# Substitutions in an antibody Fv against Protein S100

The target was Protein S100 from Percomorphaceae: MSELQTAMNTLLKVFHSYSGKEGDKFKLNKSELKKLLTTELEIVGKNGNVERLMQDLDLDKDGEVDFQEYVNFVATVTMMMDEFFQRNK

The starting Fv, numbered sequentially along each chain, was: VH: EVQLVESGGGLVQPGGSLRLSCAASEFTVSDYAMSWVRQAPGKGLEWVSVIINEYLAVYADSVKGRFTISRDSSKNTLYLQMNSLRAEDTAVYYCARDEGSDGANYWGQGTLVTVSS VL: DIQMTQPPSPLFASVGDRVTITCRASQSIRDGLAWYQQKPGKAPKLLIYKASNLESGVPSRFSGSGSETEFTLTISSLQPDDFATYYCQQNYLFPLTFGQGTKVEIK

This is the structural model for those sequences.
């Protein structure tokens, strides 16, 4: 598997390791999403910032996050990491 | 002139905890990425962590799950909470203002952490 | 992780010598390399960023070159203030990694 395919497979594994715990096995509820964010991404300012990030990305609209919403979120976080390495105005 | 001053180092037993502080002056700590870098006695530099923005931090594998980087804008201070300390965590800990690809251009003087029985 | 390798220390030199310190990355880091100087009991000081850009306030006798996997720091005419340890660091991808350091000592 290429590096990119390995990364995409890792995205699948992480999502399903949290979504399979309770509720809908193919979606993340709010508790599962918060656990994923705090465990996997080391989100700063646990209480306020995690909730704000979820709201800003419209991740709590129906109380659950599907795979598409998760992938969009991961892309946003990846862009934050990339900004650290690039000079932004 | 930009200054960074670390504090909170000391002697601690294995399994113990310490909280390091890095007080910033002449700039707002929340406007920049901020890093911790450590140096064991007689050894080279090791990157520990960076706080990139209000949402995201990244850690070296050696400290993931044990250390937490944070900042308090009201005190203009960067923190490193160190839990479950081990002998190999013994080092001088530096804080730095990190400009990513432009490097870390401002550093504190360092604070010594000794983890020993 | 990207490993950064510097030659064994120490590097012995006299004032006035041209000193060249090398740094090798285990994979391409393009120009994502910084050089730091550190004296005993002091914090590191940034000298060079993006492989070849001189940090403000750093003397012009310091220069950096290289790209991809092979990099050099050059001191064109060593001064007494330049006896120190020099570290390369890649800042191309996480985790950020330093070389082991190269100590420049008086001959």
């Amino acid at each position: 598997m290429s590096e990119l395919q390995t990364a995409m497979n890792t995205l699948l594994k992480v999502f399903h390791s949290y979504s399979g715990k309770e509720g809908d096995k193919f979606k993340l509820n709010k508790s599962e999403l918060k656990k994923l964010l705090t465990t996997e991404l080391e989100i700063v300012g646990k209480n306020g910032n995690v909730e704000r990030l979820m709201q800003d990305l419209d991740l709590d609209k129906d109380g659950e996050v599907d795979f598409q919403e998760y992938v969009n979120f991961v892309a946003t976080v990846t862009m934050m990491m990339d900004e650290f390495f690039q000079r932004n105005k | 002139e930009v200054q960074l001053v670390e504090s909170g180092g000391g002697l601690v037993q294995p399994g113990g905890s310490l909280r390091l502080s890095c007080a910033a002056s002449e700039f707002t700590v929340s406007d920049y990425a901020m890093s911790w870098v450590r140096q064991a006695p007689g050894k080279g530099l090791e990157w520990v962590s960076v706080i990139i923005n209000e949402y995201l931090a990244v850690y070296a594998d050696s400290v993931k799950g044990r250390f937490t980087i944070s900042r308090d804008s009201s005190k203009n201070t960067l923190y490193l909470q160190m839990n479950s300390l081990r002998a190999e965590d013994t080092a001088v800990y530096y804080c730095a203002r990190d400009e990513g690809s432009d490097g870390a251009n401002y550093w504190g003087q360092g604070t010594l952490v000794t983890v020993s029985s | 992780d990207i490993q950064m390798t510097q030659p064994p220390s120490p590097l012995f030199a006299s004032v006035g010598d041209r000193v060249t310190i090398t740094c090798r990355a285990s994979q391409s880091i393009r120009d994502g390399l910084a050089w730091y100087q550190q004296k005993p009991g002091k914090a590191p000081k940034l000298l060079i960023y993006k492989a070849s850009n001189l940090e403000s306030g750093v003397p012009s006798r310091f220069s950096g070159s290289g790209s991809e996997t092979e990099f050099t720091l050059t001191i064109s005419s060593l001064q007494p203030d330049d006896f120190a340890t020099y570290y390369c660091q890649q800042n191309y991808l996480f985790p950020l990694t330093f070389g082991q350091g190269t100590k420049v000592e008086i001959k």

All structures and effects on binding were a prediction model's estimates, presumably reasonable but never measured.

## Heavy Gly100→Leu + light Tyr92→Phe

In the starting design, heavy Gly100 in CDR-H3 grazed target Phe84, and light Tyr92 in CDR-L3 grazed target Phe85. Replacing both was expected to reduce affinity sharply. The leucine packed against target Phe84 and Arg87, while the light-chain contact stayed marginal. The loop may have needed glycine's small size or flexibility, though this design did not separate the substitutions.

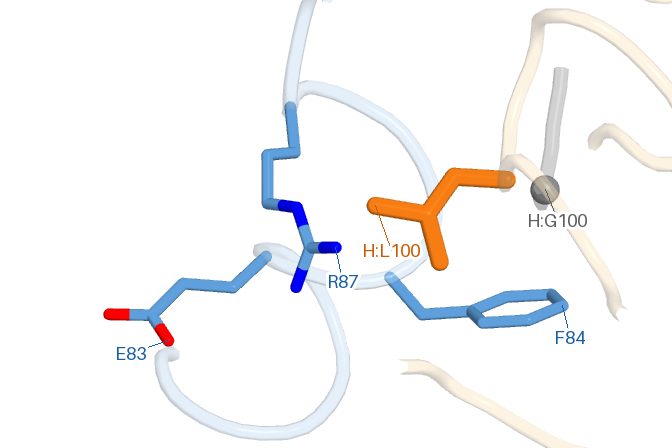
Heavy Gly100→Leu, with the old residue in gray, the new one in orange, and target Glu83, Phe84 and Arg87 in blue. Only one of the repeated predictions is pictured each time, with dashes for its possible hydrogen bonds; the text counts only contacts that most of the models share.

## Heavy Tyr59→Trp + light Tyr92→Gly

Heavy Tyr59 in CDR-H2 rested against target Glu42, and light Tyr92 lay at the edge of target Phe85. Predicted affinity hardly moved, so the starting design remained the current lead. Tryptophan added a hydrogen bond to target Glu42, and heavy Glu54 gained a salt bridge to target Arg52, without net benefit. The ring of light Tyr92 appeared dispensable.

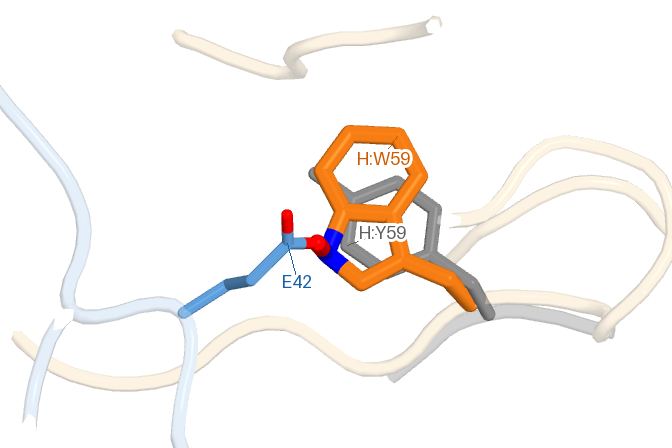
Heavy Tyr59→Trp beside target Glu42.

## Heavy Tyr55→Glu + heavy Gly100→Ile

Heavy Tyr55 in CDR-H2 shared a backbone hydrogen bond with target Val44, packed against target Asn49 and Leu53, and hydrogen-bonded to target Asp56. Heavy Gly100 only brushed target Phe84. This pair was expected to reduce affinity greatly, and neither new residue could be placed reliably. Trading a ring for a negative charge near target Asp56 could have hurt, as could losing the glycine.

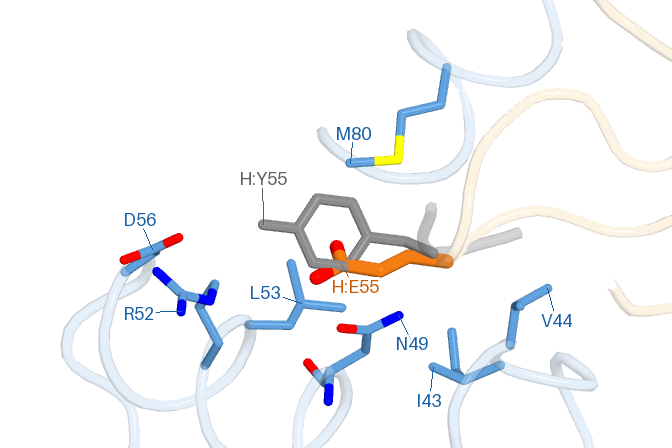
Heavy Tyr55→Glu laid onto the earlier design's pose, near target Val44, Asn49, Leu53 and Asp56.

## Heavy Gly100→Arg

Heavy Gly100, at the margin of target Phe84, was now replaced alone. Arginine was expected to reduce affinity. It lay against target Glu83 and Phe84 and hydrogen-bonded to the Glu83 backbone, but heavy Ser101 lost its bond to the backbone of target Phe85. The added side chain probably disturbed how the loop sat.

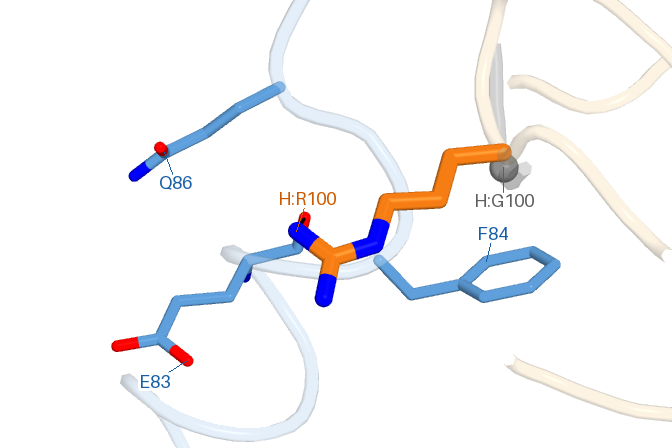
Heavy Gly100→Arg with target Glu83, Phe84 and Gln86.

## Heavy Asp102→Gly + light Phe94→Leu

Heavy Asp102 in CDR-H3 scarcely reached target Arg87, whereas light Phe94 in CDR-L3 packed against target Met81, Phe84 and Phe85. The design was expected to leave affinity about the same and was not kept. Leucine retained target Met81 and Phe85, and the glycine backbone bonded to target Lys89, but light positions 94 and 96 both lost their packing against target Phe84. A smaller hydrophobic residue seemed adequate in this combination.

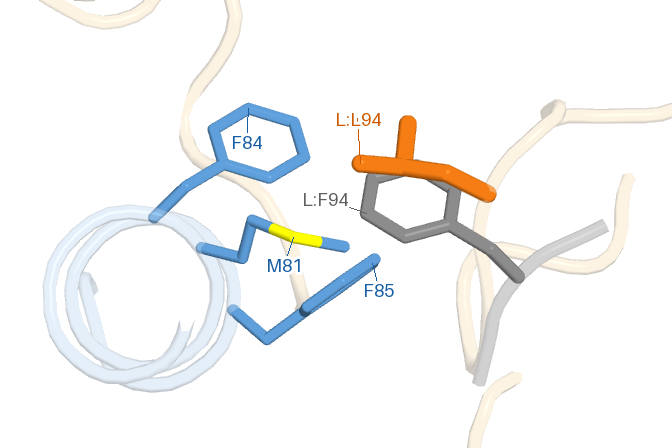
Light Phe94→Leu with target Met81, Phe84 and Phe85.

## Heavy Gly100→Phe

An aromatic ring was introduced where heavy Gly100 had skimmed target Phe84. A large reduction in affinity was expected. The phenylalanine had no dependable placement, so contacts could not explain the loss. As a lone substitution, however, it strengthened the inference that this position tolerated bulk poorly.

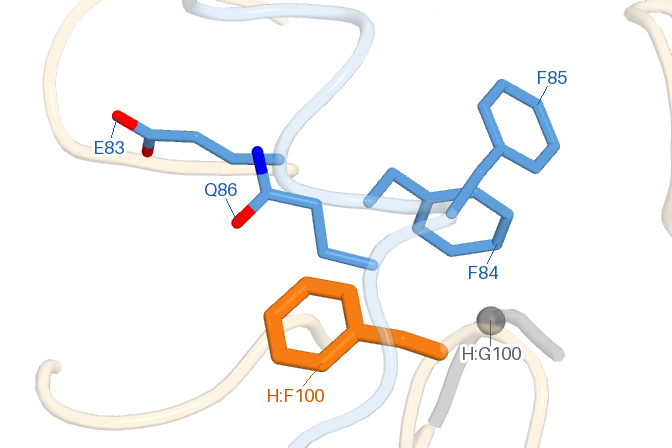
Heavy Gly100→Phe with target Glu83, Phe84, Phe85 and Gln86.

## Light Lys50→Ser

Light Lys50 in CDR-L2 had no consistent contact with the target. Serine left predicted affinity essentially unchanged, and the current lead stood. The new residue just reached target Arg87, and elsewhere heavy Glu54 came near the like-charged target Asp56. The substitution was probably too peripheral to matter.

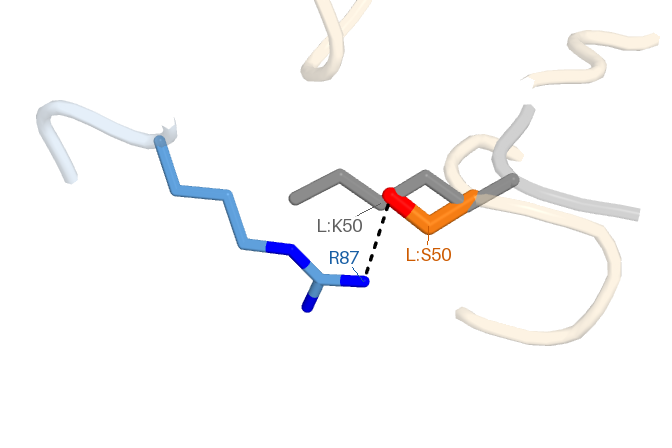
Light Lys50→Ser near target Arg87.

## Heavy Asn53→Tyr + light Tyr92→Met

Heavy Asn53 in CDR-H2 lightly touched target Val44 and Met80, as light Tyr92 did target Phe85. Together the substitutions were expected to reduce affinity. The new tyrosine packed against target Met80 and hydrogen-bonded to target Glu83, while the methionine remained marginal. However, heavy Glu54 lost its backbone bond to target Asn49, and light Leu96 came off target Phe84. Those losses may have outweighed the gains.

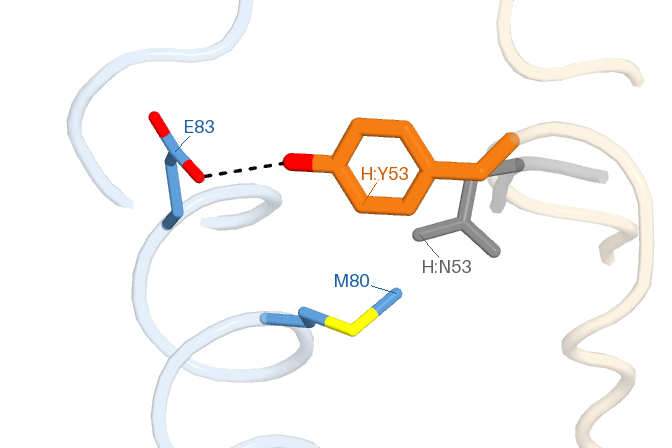
Heavy Asn53→Tyr with target Met80 and Glu83.

## Heavy Tyr59→Arg

Heavy Tyr59 had placed a neutral ring against the acidic target Glu42. Arginine was expected to enhance affinity, and this design became the current lead. It kept the packing and added a salt bridge, while heavy Ala57 also settled against target Glu42. A better polar match to that carboxylate was the likely reason. Heavy Glu54 paired with target Arg52 too, but that bridge had already appeared in designs that brought no gain.

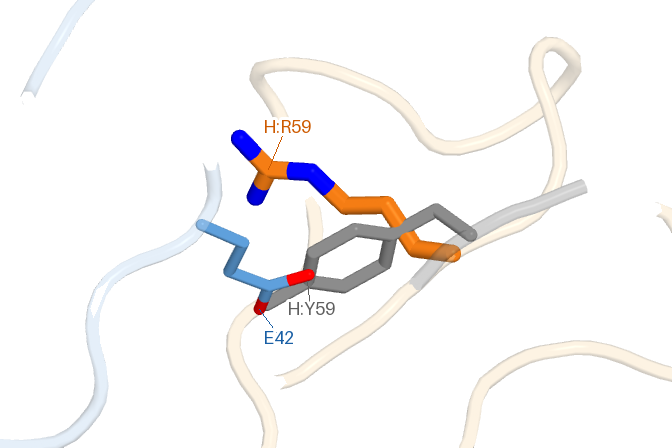
Heavy Tyr59→Arg beside target Glu42.

## Heavy Val58→Phe

Heavy Val58 in CDR-H2 made only glancing contact with target Glu42. With phenylalanine, affinity was expected to stay near that of the current lead, which was retained. The ring reached target Met81 and heavy Ile52 reached target Met80, but heavy Glu54 lost its backbone bond to target Asn49 and heavy Tyr55 left target Arg52. These changes plausibly cancelled out.

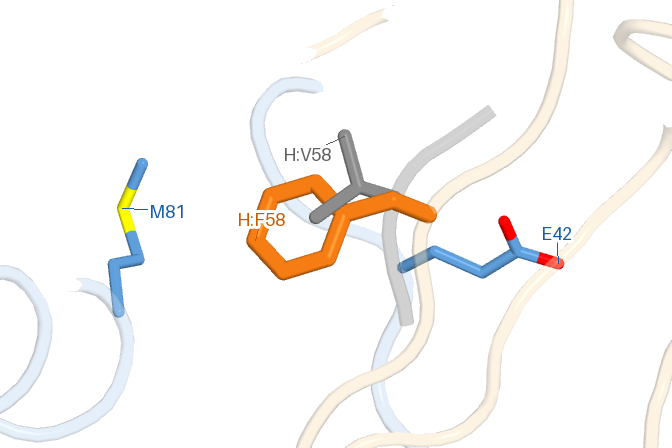
Heavy Val58→Phe with target Glu42 and Met81.

## Heavy Ile52→Arg + heavy Glu99→Leu

Heavy Ile52 in CDR-H2 packed against target Phe84, and heavy Glu99 in CDR-H3 hydrogen-bonded to target Asn88. Changing both was expected to reduce affinity. Arginine found no stable partner, and leucine only brushed target Phe84 and Arg87. Target Val44 also lost its packing with heavy Ile51 and its backbone bond with heavy Tyr55. A charge at a hydrophobic position may have unsettled CDR-H2, although the leucine could have contributed.

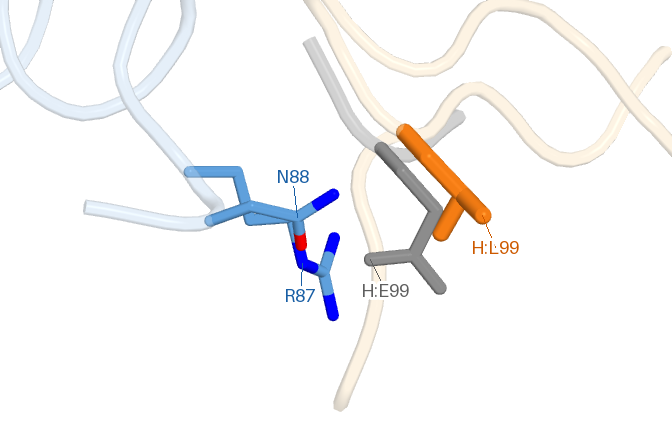
Heavy Glu99→Leu with target Arg87 and Asn88.

## Heavy Arg59→His + heavy Glu99→Trp

Heavy Arg59 held the salt bridge to target Glu42, and heavy Glu99 the hydrogen bond to target Asn88. No real change in affinity was expected, and neither substitution was carried forward. Histidine packed against and hydrogen-bonded to target Glu42, while tryptophan lay against target Asn88 and Lys89. Either hydrogen bonding could stand in for the salt bridge, or the added packing may have offset its loss.

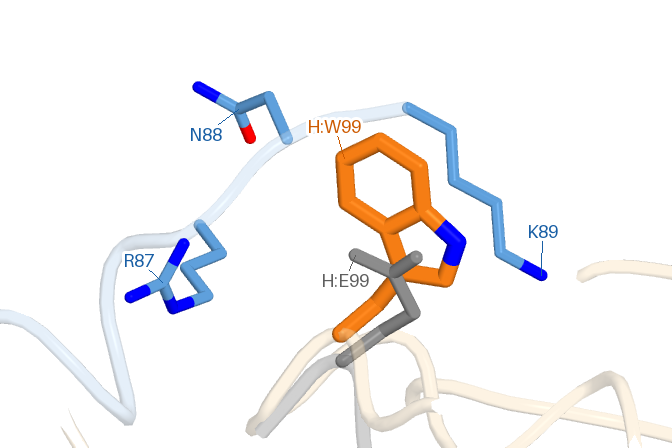
Heavy Glu99→Trp with target Arg87, Asn88 and Lys89.

## Heavy Ile52→Val

Heavy Ile52, which sat against target Phe84, was shortened by one carbon. This was expected to reduce affinity. Valine still touched the same ring, so the contacts offered no clear explanation. Isoleucine perhaps filled the space more snugly.

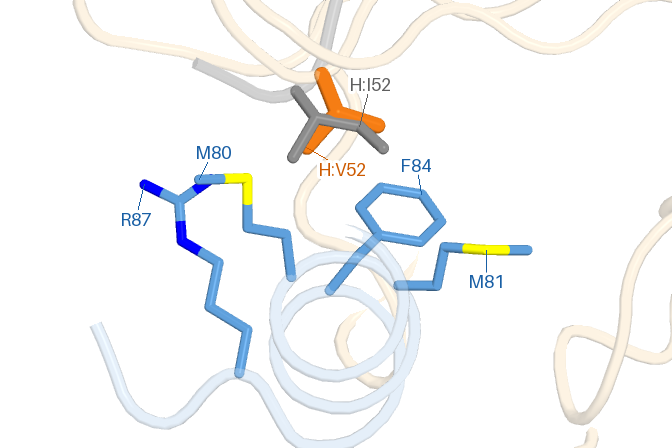
Heavy Ile52→Val with target Met80, Met81, Phe84 and Arg87.

## Heavy Asp31→Asn + heavy Ser101→Asp

Heavy Asp31 in CDR-H1 grazed target Arg87, and heavy Ser101 hydrogen-bonded to the backbone of target Phe85. Expected affinity held steady, leaving the current lead in place. Asparagine made no lasting contact, and the new aspartate packed against target Phe85 instead of bonding to it. The serine's hydrogen bond therefore seemed replaceable.

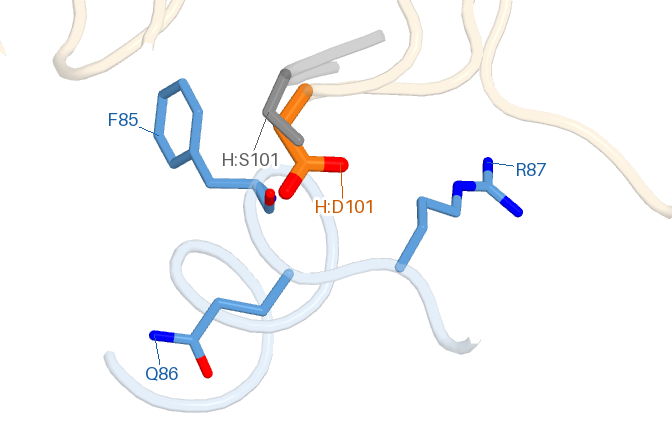
Heavy Ser101→Asp with target Phe85, Gln86 and Arg87.

## Heavy Tyr55→Trp + light Glu55→Gln

In the current lead, heavy Tyr55 paired its backbone with target Val44, hydrogen-bonded to target Arg52 and Asp56, and packed against target Arg52 and Met80. Light Glu55 in CDR-L2 had no regular target partner. The design was expected to enhance affinity and became the current lead, carrying both substitutions forward.

Tryptophan kept the backbone bond and spread across target Asn49, Arg52, Leu53 and Met80. Its broader ring probably repaid the loss of tyrosine's side-chain hydrogen bonds and of the bridge from heavy Glu54 to target Arg52. Light Gln55 still made no stable contact, but an indirect contribution could not be excluded.

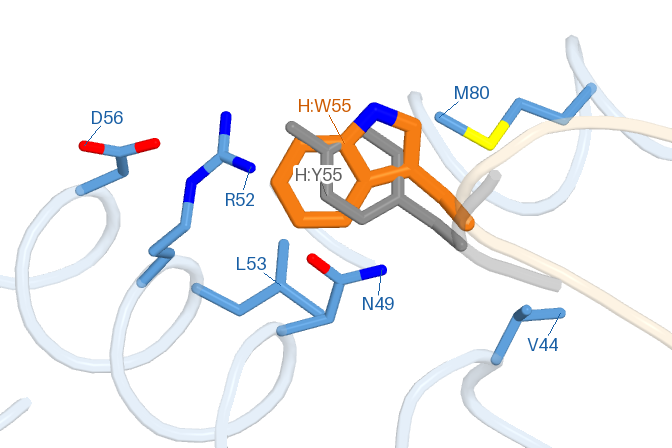
Heavy Tyr55→Trp with target Val44, Asn49, Arg52, Leu53, Asp56 and Met80.

## Light Phe94→Gln

Light Phe94 covered the hydrophobic patch of target Met81, Phe84 and Phe85. Glutamine was expected to reduce affinity severely. It retained only target Phe85, while heavy Ser101 lost its bonds to that residue and light Tyr92 moved its backbone bond from target Arg87 to Gln86. Since leucine had been tolerated in an earlier pair, polarity was a likelier cause than loss of the ring.

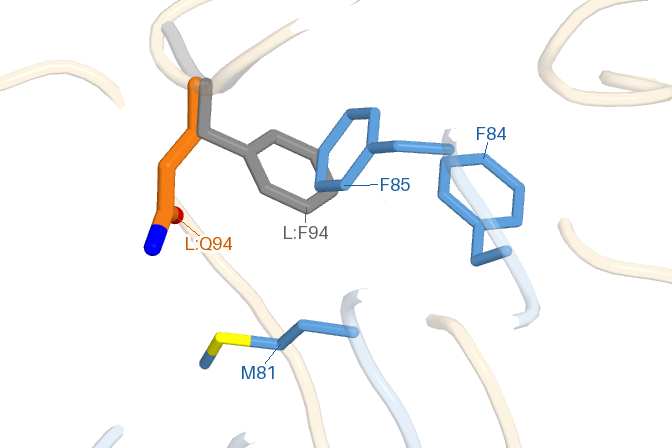
Light Phe94→Gln with target Met81, Phe84 and Phe85.

## Heavy Leu56→Ile

Heavy Leu56 in CDR-H2 lay against the helical target residues Val77 and Met80. Its isomer was expected to give similar affinity and was not adopted. Isoleucine kept only target Val77, while heavy Ile52 and Val58 picked up target Met81. The hydrophobic packing apparently redistributed at little cost.

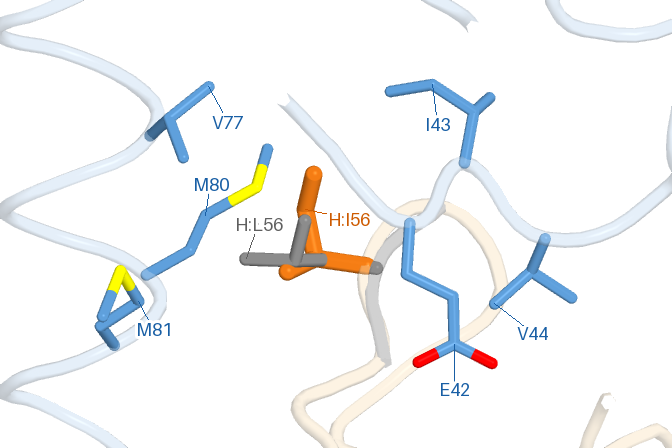
Heavy Leu56→Ile with target Val44, Val77, Met80 and Met81.

## Heavy Ala57→Lys + heavy Val58→Ser

Heavy Ala57 in CDR-H2 packed against target Glu42 and shared a backbone hydrogen bond with it, while heavy Val58 just touched that residue. The substitutions were expected to reduce affinity steeply. The Fv shifted, leaving lysine in faint contact with target Leu41, Glu42 and Val44, and serine without a steady partner. Heavy Val50 came off target Phe84, and heavy Ile51 off target Val44. Lysine may have been too large for the close backbone pairing, though its effect was not separated from serine's.

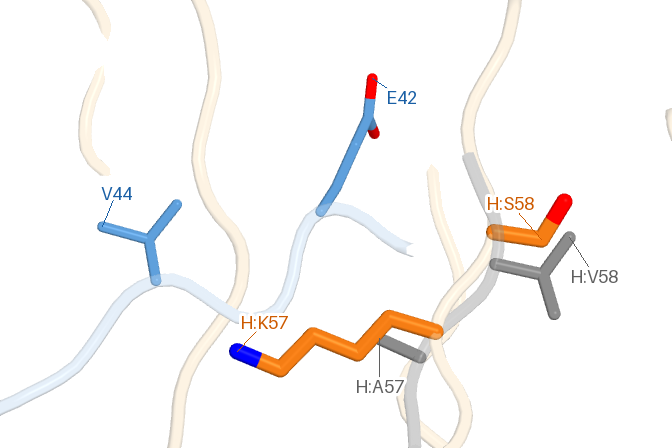
Heavy Ala57→Lys + heavy Val58→Ser with target Glu42 and Val44.

## Heavy Tyr55→Trp + heavy Tyr59→Arg + light Glu55→Gln

The best design overall carried these three substitutions. It was expected to enhance affinity greatly over the start, and its interface was modelled with confidence.

Its sequence was: VH: EVQLVESGGGLVQPGGSLRLSCAASEFTVSDYAMSWVRQAPGKGLEWVSVIINEWLAVRADSVKGRFTISRDSSKNTLYLQMNSLRAEDTAVYYCARDEGSDGANYWGQGTLVTVSS VL: DIQMTQPPSPLFASVGDRVTITCRASQSIRDGLAWYQQKPGKAPKLLIYKASNLQSGVPSRFSGSGSETEFTLTISSLQPDDFATYYCQQNYLFPLTFGQGTKVEIK

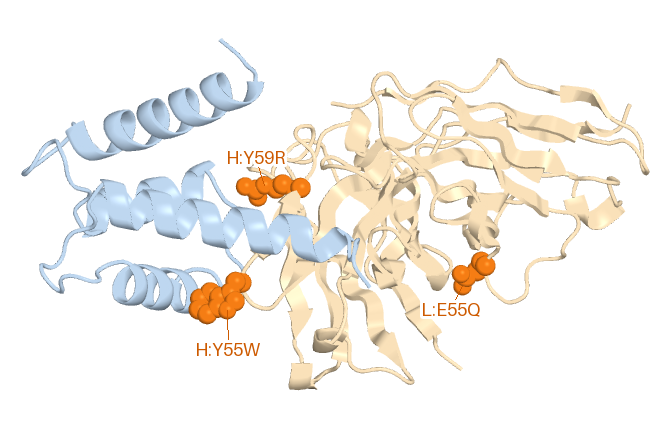
The whole final complex, with the target in pale blue, the Fv in pale orange, and side chains that differ from the start as orange spheres.

## What the predictions favored

The predictions favored hydrophobic cover for target Met81, Phe84 and Phe85. Heavy Ala33, Val50 and Ile52 gathered around target Phe84, joined by light Phe94 and Leu96, which also covered target Phe85. Heavy position 52 did best with isoleucine, and light position 94 with a nonpolar side chain such as phenylalanine or leucine.

Along the target loop from Glu42 to Val44, they favored close backbone pairing with CDR-H2. That went with a large aromatic residue at heavy position 55, an aliphatic one at 56, a small one at 57, and a polar partner for target Glu42 at 59, where arginine had the clearest support.

The changes to avoid were bulk in place of heavy Gly100, a polar residue at light position 94, and shortening heavy Ile52. Charged residues at heavy positions 52, 55 and 57 also lowered predicted affinity, though each was tried only alongside another substitution. New contacts often brought no predicted gain when they displaced existing packing or backbone bonds.